The binder covered a stretch of β-strands and their adjoining loops on the target, a CENP-V/GFA domain-containing protein from Alphaproteobacteria. This surface mixed hydrophobic patches with exposed backbone and charged side chains. The starting design, a helical minibinder of 77 residues, laid its first helix mostly against the loops and its second across the strands.

Target sequence: MSKAKTRHTGGCGCGAIRYRIDEAPLSSGICHCQTCRKVASAPTLPFVTFPVRTLVYEQGAPRAFASSKGVVRTFCGSCGSPLGYQNDADPGLIDIMTVSLDEPDEYHPTFHVWTSEKVSWDVICDNLPAHPKSRP

Starting binder sequence: GEDEEEYYRFYRRVWRRARRALDKMGIDESDFDDEDQTEYYYLRQELSRMRDEREALRAIRAFARRYERRKRRRRRQ

Modelled complex:
């Protein structure tokens, strides 16, 4: 019997968007880059990477914008909650914002990326790998 | 395993072809407004579930037709 959960659900803050993903997560991290900080209006943006093909919007549909060439980010058009990130370099993957998942405590980050762009007062106190830019 | 790697290779190829096809049609992502970006996101989702290049080409062409209709509508406003 597999120990990995394969059904994951979440949504935006206002409830207009509900999603489901029917595959186990591939990784969980925390991004410190400037774009993530501005998109979230927060010092970090935690994310969980999933295979995108089983992503289903059970209620509503997000809007999208290009934050840079080849990068699309999704959000709730009603309340603004950031929900997802996709990069053309890995088009079969989607990063789901960890705290938009219904049970965010299930998704422990295992690494940090873009710590070279971290705000100085948001101190990392864990012993996780911390990459100045993307993971190698 | 092997089926997953084959899927990702296929999907990367299809996405690269989609980008090239749109380029040849003169459709540039840098010209997209918010609605265009949202429709482009849905094209990515649609392609991620496909297993047939002919089906993918049909979806790419349908997106292009919808884009051109939206672009024409904006000019009238």
């Amino acid at each position: 019997m597999s120990k990995a959960k394969t059904r994951h659900t979440g949504g935006c803050g206002c409830g207009a968007i509900r999603y489901r993903i029917d595959e186990a997560p591939l990784s969980s991290g925390i991004c410190h880059c400037q774009t993530c900080r501005k998109v979230a209006s927060a010092p970090t943006l935690p994310f969980v990477t999933f295979p995108v093909r089983t992503l289903v919007y059970e209620q509503g549909a997000p809007r999208a914008f290009a934050s840079s060439k080849g990068v699309v980010r999704t959000f709730c058009g009603s309340c603004g909650s950031p929900l997802g990130y996709q990069n053309d370099a890995d088009p079969g993957l989607i990063d789901i914002m960890t705290v938009s998942l219904d049970e965010p405590d299930e998704y422990h980050p295992t690494f940090h990326v873009w710590t070279s762009e971290k705000v100085s007062w948001d101190v990392i106190c864990d012993n996780l790998p911390a990459h100045p830019k993307s993971r190698p | 395993g092997e089926d997953e790697e084959e899927y990702y290779r296929f999907y990367r190829r299809v996405w690269r072809r989609a980008r090239r096809a749109l380029d040849k049609m003169g459709i540039d992502e840098s010209d997209f407004d918010d609605e265009d970006q949202t429709e482009y996101y849905y094209l990515r989702q649609e392609l991620s579930r496909m297993r047939d290049e002919r089906e993918a080409l049909r979806a790419i062409r349908a997106f292009a037709r919808r884009y051109e209709r939206r672009k024409r509508r904006r000019r009238r406003q």

All structures, and every rise or fall in binding, came from computation and were never checked by experiment. Each design was made from the baseline, meaning the best design up to that point, and compared with it. Swapped residues always belong to the binder, and the residues they touch belong to the target.

## Design 1: Tyr11Met

In helix 1, Tyr11 lay against the target's Pro91 and Gly92 and hydrogen-bonded to the Pro91 backbone. With methionine there, the design ranked better and became the baseline. Met11 kept the contact with Pro91 but not the hydrogen bond, suggesting that a flexible, nonpolar side chain suited this loop better than a bulky ring.

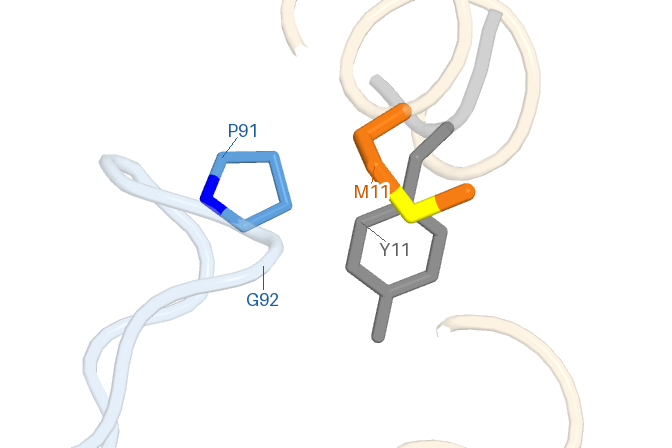
Tyr11Met, with the old side chain in gray, the new one in orange, and target Pro91 and Gly92 in blue. Here and below, any dashes link polar atoms that lie close in one sampled model; the description keeps to bonds found in a majority of the models.

## Design 2: Gln45Phe

Phenylalanine replaced Gln45, a helix 2 residue hydrogen-bonded to the target's Gln86. Predicted affinity fell. The ring rested on target Leu55 and Tyr57, and the binder's Gln37, Tyr41 and Arg49 picked up contacts, but the bond to Gln86 was gone. That polar pairing may have been worth more than the added packing.

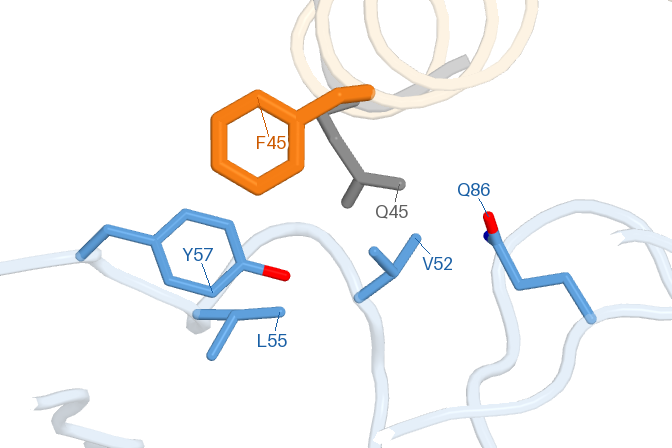
Gln45Phe beside target Leu55, Tyr57 and Gln86.

## Design 3: Glu29Asp

This swap shortened Glu29, a loop residue that hydrogen-bonded to the backbone of target Gly70 and sat near the similarly charged Asp88. The design scored below the baseline. Asp29 formed a salt bridge with target Lys69 but let go of Gly70, and the shorter acid probably did nothing to ease repulsion from Asp88.

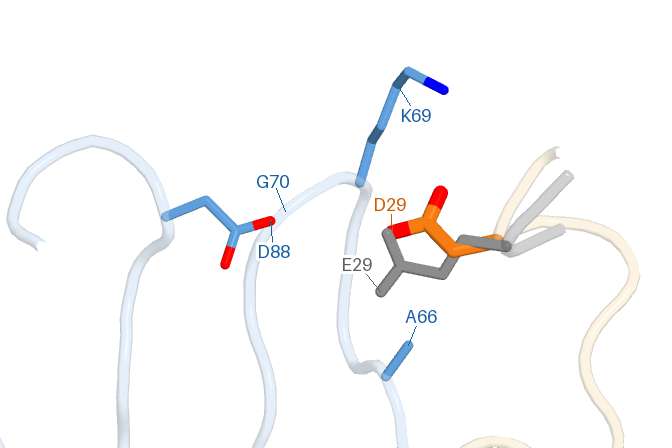
Glu29Asp near target Lys69, Gly70 and Asp88.

## Design 4: Glu4Gln, Glu29Val, Arg44Val

All three swaps removed a charge. Glu4 in helix 1 had paired with target Arg53 while lying near Glu23, and Glu29 had bonded to Gly70. Arg44 in helix 2 had rested on target Val72 and formed a salt bridge with Asp88.

The design ranked far worse. It could not be placed reliably on the target, so its contacts were unknown. The loss of charge pairs was a plausible cause, though no single swap could be blamed.

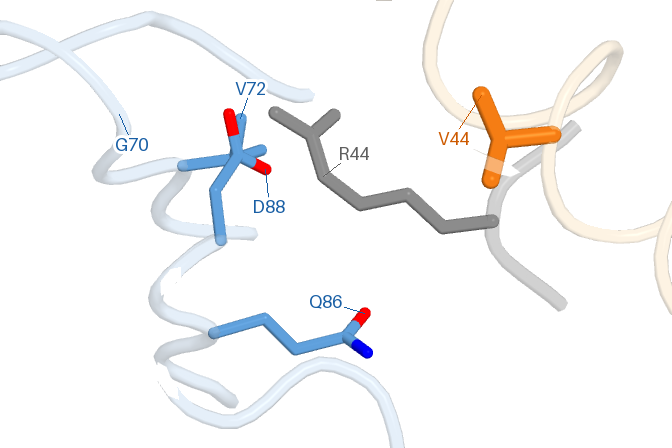
Arg44Val with target Val72, Gln86 and Asp88.

## Design 5: Glu29Asp, Tyr42His, Arg44Gln

Before these swaps, Tyr42 in helix 2 hydrogen-bonded to the backbone of target Pro62, Glu29 reached Gly70, and Arg44 engaged Val72 and Asp88. Computed binding went down sharply. His42 found no lasting partner, and Gln44 made only a hydrogen bond to Asp88. Asp29 kept Gly70 this time and, like binder Asp28, paired with target Lys69. Those gains apparently could not offset the losses along helix 2.

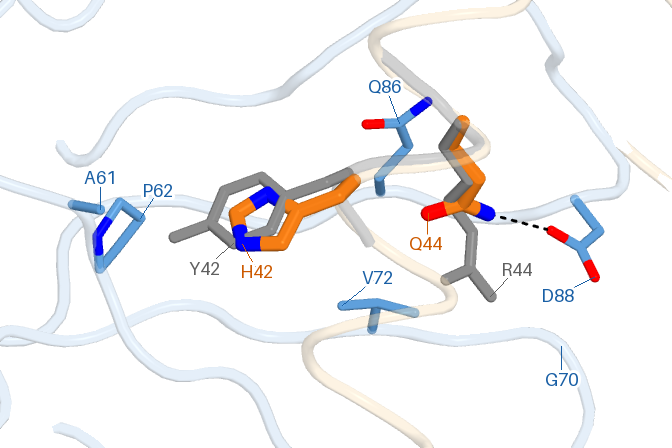
Arg44Gln and Tyr42His with target Pro62, Val72 and Asp88.

## Design 6: Tyr8Arg, Tyr41Val

Tyr8 in helix 1 had covered target Gly92 and Leu93. Tyr41 in helix 2 had nestled among target Tyr57, Ala64, Val72 and Thr74, with a hydrogen bond to Tyr57. Replacing both put the design far below the baseline, and no trustworthy model of the complex emerged. A charge beside Leu93, a side chain too short for the strand patch, or both could have been responsible.

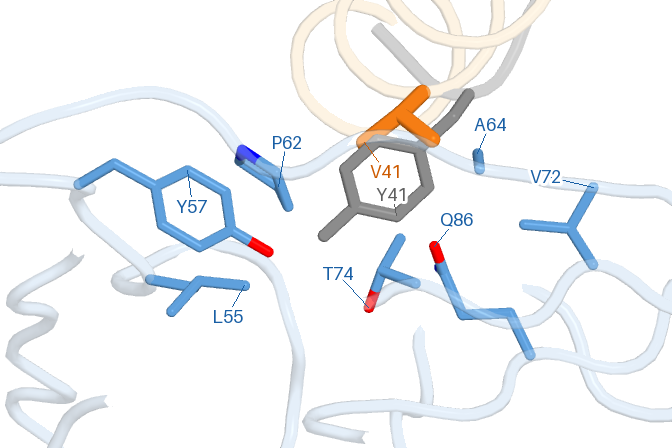
Tyr41Val among target Tyr57, Ala64, Val72 and Thr74.

## Design 7: Tyr7Gln

Glutamine took the place of Tyr7, which leaned on the target's Arg53 from helix 1. This design was predicted to bind much more weakly. Gln7 only grazed Arg53, which also lost its salt bridge to binder Glu4 and its backbone hydrogen bond to binder Arg49. Aromatic rings pack well against arginine, and this one may have held Arg53 in place for its other partners.

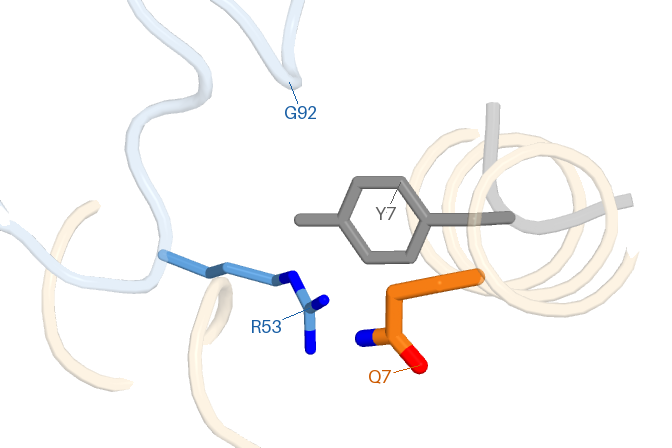
Tyr7Gln beside target Arg53 and Gly92.

## Design 8: Tyr8Phe, Asp33Asn, Tyr41Leu

The swaps affected Tyr8 on target Gly92 and Leu93, Tyr41 on the patch around Tyr57, and Asp33, a loop residue with no stable contact. The ranking was essentially unchanged, and the baseline stayed. Phe8 packed as tyrosine had, while Leu41 kept only Ala64 and Thr74. Binder Glu4 moved away from target Glu23 and Arg53. Neither tyrosine hydroxyl seemed essential when a sizeable hydrophobic side chain remained.

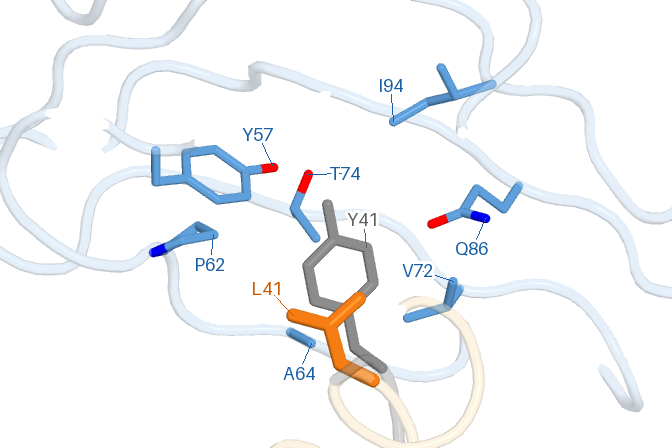
Tyr41Leu with target Tyr57, Ala64, Val72 and Thr74.

## Design 9: Gln37Phe

Gln37, which lay on target Phe65 and Ala66 from helix 2, became phenylalanine. Predicted affinity fell steeply. The ring added a contact with target Ala64, but binder Thr38 lost its hydrogen bond to that residue, and binder Tyr41 came off Ala64 and Val72. The larger side chain probably crowded out its neighbours.

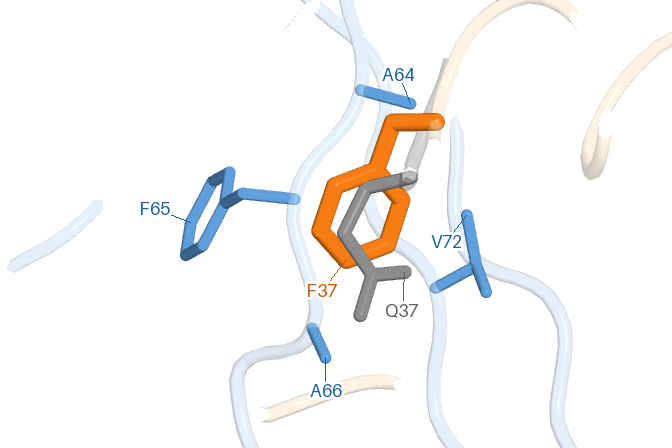
Gln37Phe against target Ala64, Phe65 and Ala66.

## Design 10: Asp34Met, Arg44Gln, Gln45Trp

Along helix 2, Asp34 had formed a salt bridge with target Arg63, Arg44 another with Asp88, and Gln45 a hydrogen bond with Gln86. The combined swaps ranked far worse. Met34 lay on Arg63 and Phe75, Gln44 hardly reached the target, and Trp45 bonded to the Leu55 backbone. Giving up several matched polar pairs at once was the likely cost.

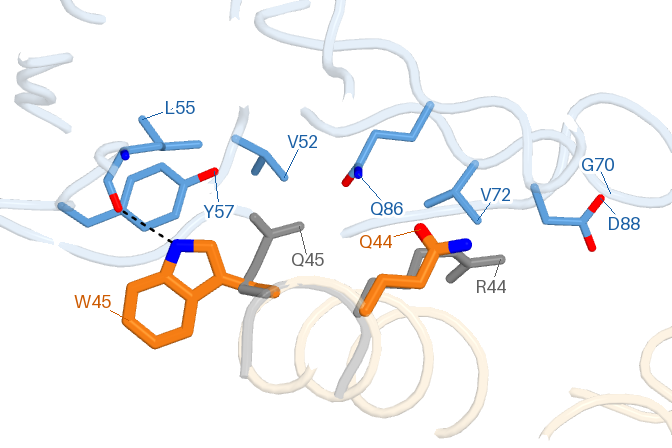
Gln45Trp and Arg44Gln with target Leu55, Gln86 and Asp88.

## Design 11: Ser48Met

Ser48 in helix 2 only brushed target Val52 and Arg53. With methionine in its place, the design scored far below the baseline. Met48 settled against Val52 and Pro91, while binder Arg49 lost both its packing and its hydrogen bond with target Arg53. There may have been too little room for a long side chain.

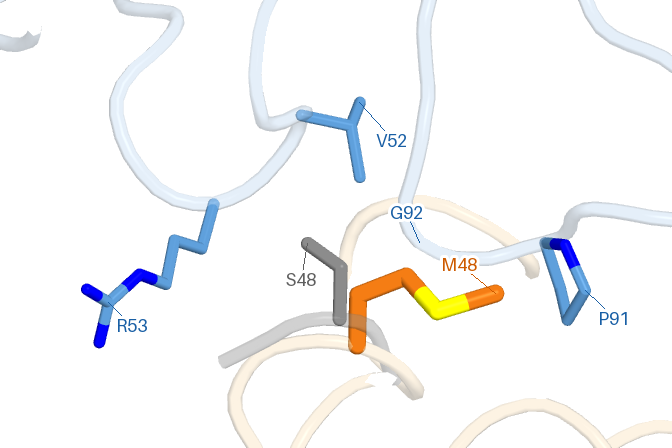
Ser48Met near target Val52, Arg53 and Pro91.

## Design 12: Tyr7Arg, Arg19Lys, Glu29Tyr

In the baseline, Tyr7 rested on target Arg53, Arg19 in helix 1 paired with Asp88 close to Lys69, and Glu29 bonded to Gly70. Computed binding dropped a long way after the swaps. The binder's position was too uncertain to reveal contacts. Setting arginine against the target's Arg53 could have caused repulsion, but that swap was not tested alone.

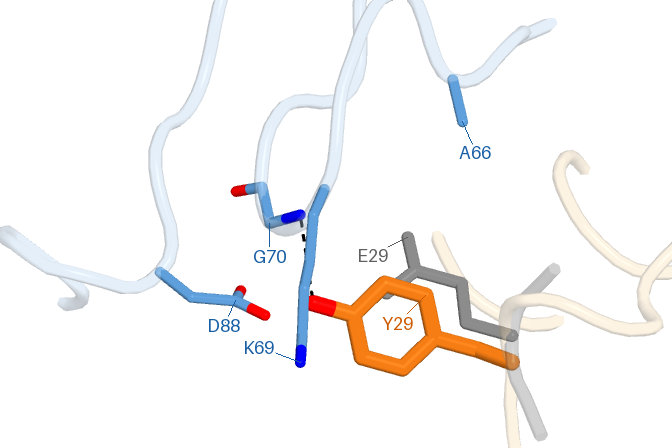
Glu29Tyr with target Lys69, Gly70 and Asp88.

## Design 13: Glu4Asn, Tyr7Phe, Glu29Asp

Glu4 and Tyr7, both partners of target Arg53, were swapped along with Glu29, the partner of Gly70. The design ranked worse. Phe7 stayed on Arg53 and reached Gly92, Asn4 traded the salt bridge for a hydrogen bond, and Asp29 lost Gly70. Because Glu29Asp had already lowered the ranking alone, this said little against phenylalanine.

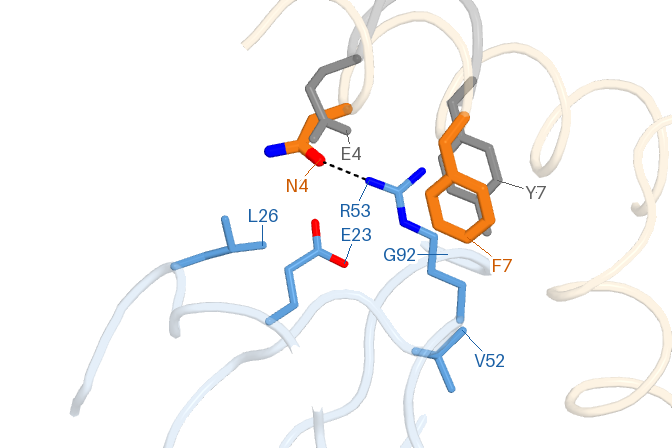
Tyr7Phe and Glu4Asn with target Glu23, Arg53 and Gly92.

## Design 14: Glu4Leu, Ile60Val

Glu4 had paired with target Arg53 but also sat near the acidic Glu23, while Ile60 in helix 3 had no regular contact with the target. Predicted affinity rose, and both swaps entered the baseline. Leu4 lay on target Pro51, and binder Asp3 took over the salt bridge to Arg53, although binder Arg49 lost its hold on that residue. Exchanging repulsion for hydrophobic contact plausibly helped, but Val60 may also have contributed.

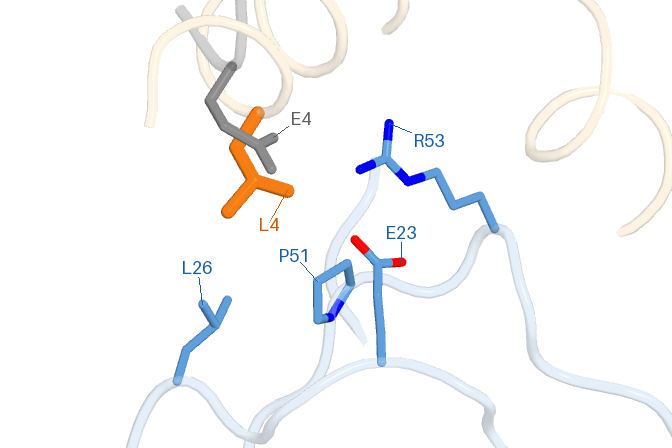
Glu4Leu among target Glu23, Leu26, Pro51 and Arg53.

## Design 15: Thr38Pro

Proline replaced Thr38, which hydrogen-bonded from helix 2 to the backbone of target Ala64. The result was predicted to bind far more weakly. Pro38 made no lasting contact, and binder Tyr42 lost its bond to target Pro62. Proline lacks both a hydroxyl and a backbone NH, so it probably distorted the helix as well as removing an anchor.

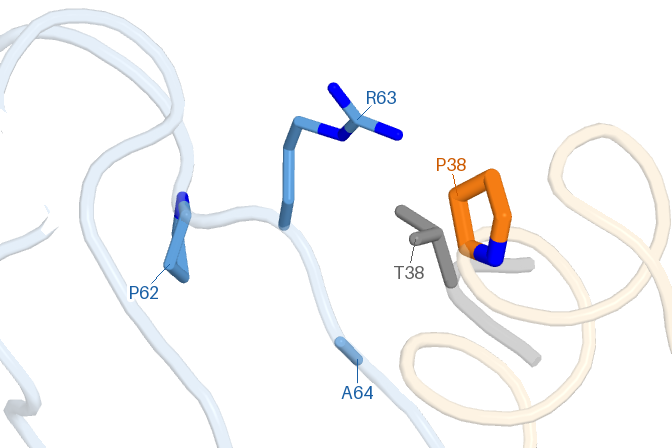
Thr38Pro beside target Pro62, Arg63 and Ala64.

## Design 16: Asp34Thr, Ser48Ala

In this baseline, Asp34 only skimmed target Arg63 and Ala64, as Ser48 did Val52 and Arg53. The design scored about level, and neither swap was kept. Thr34 hydrogen-bonded to Arg63 and Ala48 touched Val52, gains that did not explain the flat result. Position 48 seemed to accept alanine more readily than methionine.

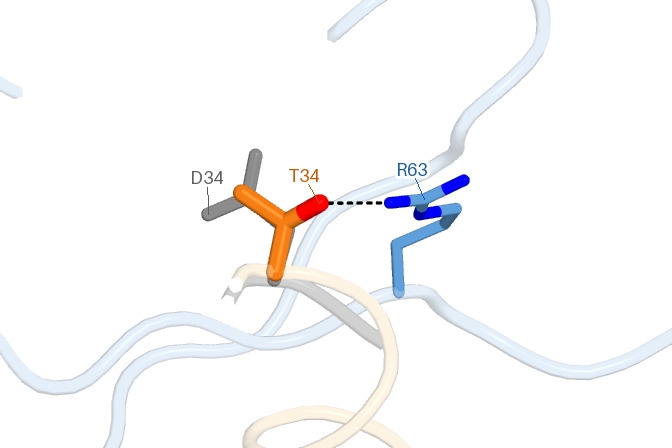
Asp34Thr next to target Arg63.

## Design 17: Tyr8Leu, Arg19Lys, Asp34Ala

By now Tyr8 rested only on target Leu93, Arg19 paired with Asp88, and Asp34 made glancing contact with Arg63 and Ala64. The swapped design was predicted to bind more tightly and became the baseline. Leu8 covered both Gly92 and Leu93, Lys19 kept the salt bridge, and Ala34 remained peripheral. Binder Leu4 also reached target Leu26, and binder Gln37 bonded to the Ala66 backbone. Helix 1 may have seated more snugly, though the credit could not be divided among the swaps.

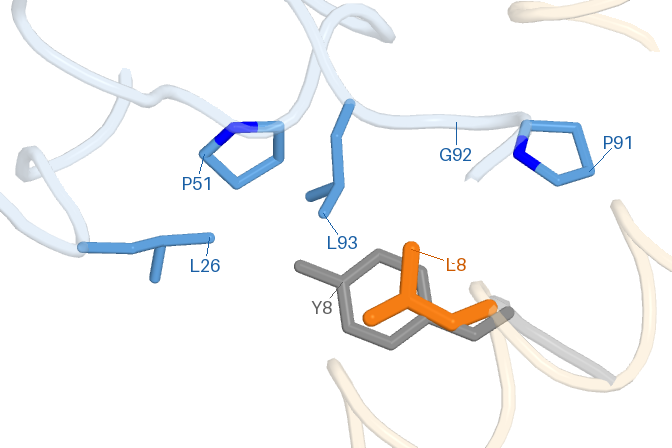
Tyr8Leu with target Leu26, Gly92 and Leu93.

## Design 18: Tyr7Thr, Arg49Asn

Tyr7 had lain on target Arg53 and Gly92, and Arg49 in helix 2 had hydrogen-bonded to the Leu55 backbone. Shortening both sent computed binding down sharply. Thr7 hydrogen-bonded to Arg53 without replacing the ring's packing, and Asn49 no longer reached Leu55. Either loss could have mattered, and the first echoed Tyr7Gln.

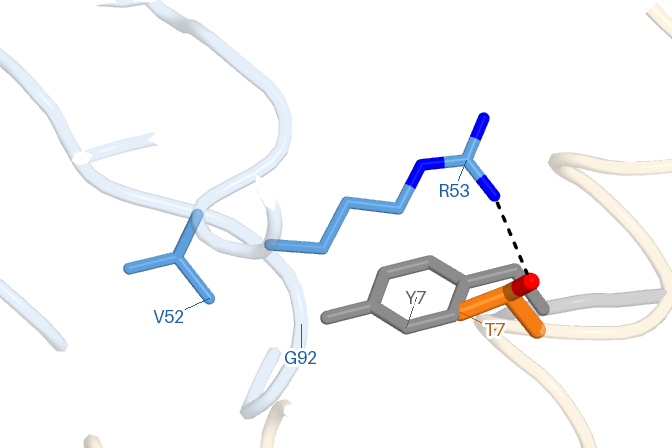
Tyr7Thr near target Val52, Arg53 and Gly92.

## Design 19: Glu29Leu, Gln37Glu, Arg44Gln

Glu29 now simply sat near target Asp88, Gln37 engaged Phe65 and the Ala66 backbone, and Arg44 held Val72 and Asp88. With all three swapped, the design ranked worse. Glu37 preserved the glutamine's contacts, but Leu29 and Gln44 scarcely met the target, and binder Trp15 lost its hydrogen bond to Asp88. Stripping Asp88 of partners likely outweighed any relief from repulsion.

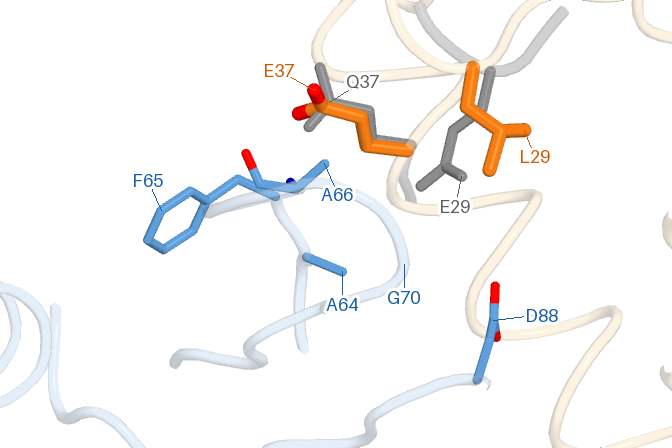
Gln37Glu and Glu29Leu with target Phe65, Ala66 and Asp88.

## The final design

Design 17 was the best overall, carrying Glu4Leu, Tyr8Leu, Tyr11Met, Arg19Lys, Asp34Ala and Ile60Val. It ranked far better than the start, and its interface was modelled with confidence.

Final binder sequence: GEDLEEYLRFMRRVWRRAKRALDKMGIDESDFDAEDQTEYYYLRQELSRMRDEREALRAVRAFARRYERRKRRRRRQ

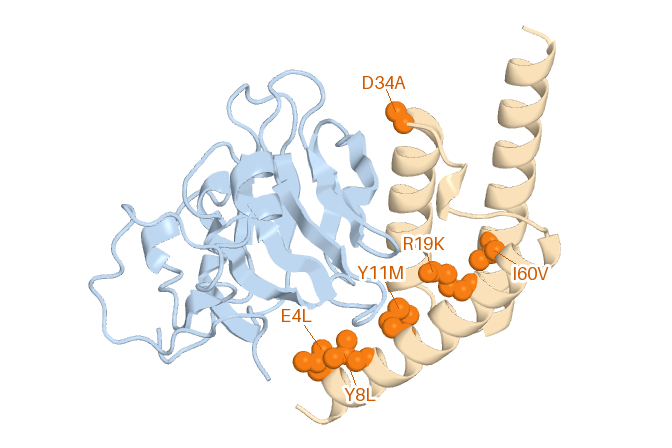
The final complex, with the target in pale blue, the binder in pale orange, and side chains changed from the start as orange spheres.

## What this target wants

On binder helix 1, the predictions favored aliphatic or flexible nonpolar side chains: Leu4 on target Leu26 and Pro51, and Leu8 and Met11 along Pro91 to Leu93. Of these, only Met11 was tested alone. They also favored an aromatic ring at position 7 against target Arg53, with binder Asp3 supplying the opposite charge. Target Asp88 was held by binder Trp15 and positive residues at 19 and 44. Every design lacking Arg44 ranked lower, though each carried other swaps.

On helix 2, the predictions favored keeping the hydrogen bonds from binder Gln37, Thr38, Tyr42 and Arg49 to the target backbone, and from Gln45 to target Gln86. Position 41 appeared to need a sizeable hydrophobic side chain, and position 48 a small one. They argued against phenylalanine at 37 or 45, proline at 38, methionine at 48 and aspartate at 29. Added bulk on this helix repeatedly made new contacts at the expense of existing hydrogen bonds, and predicted affinity fell each time.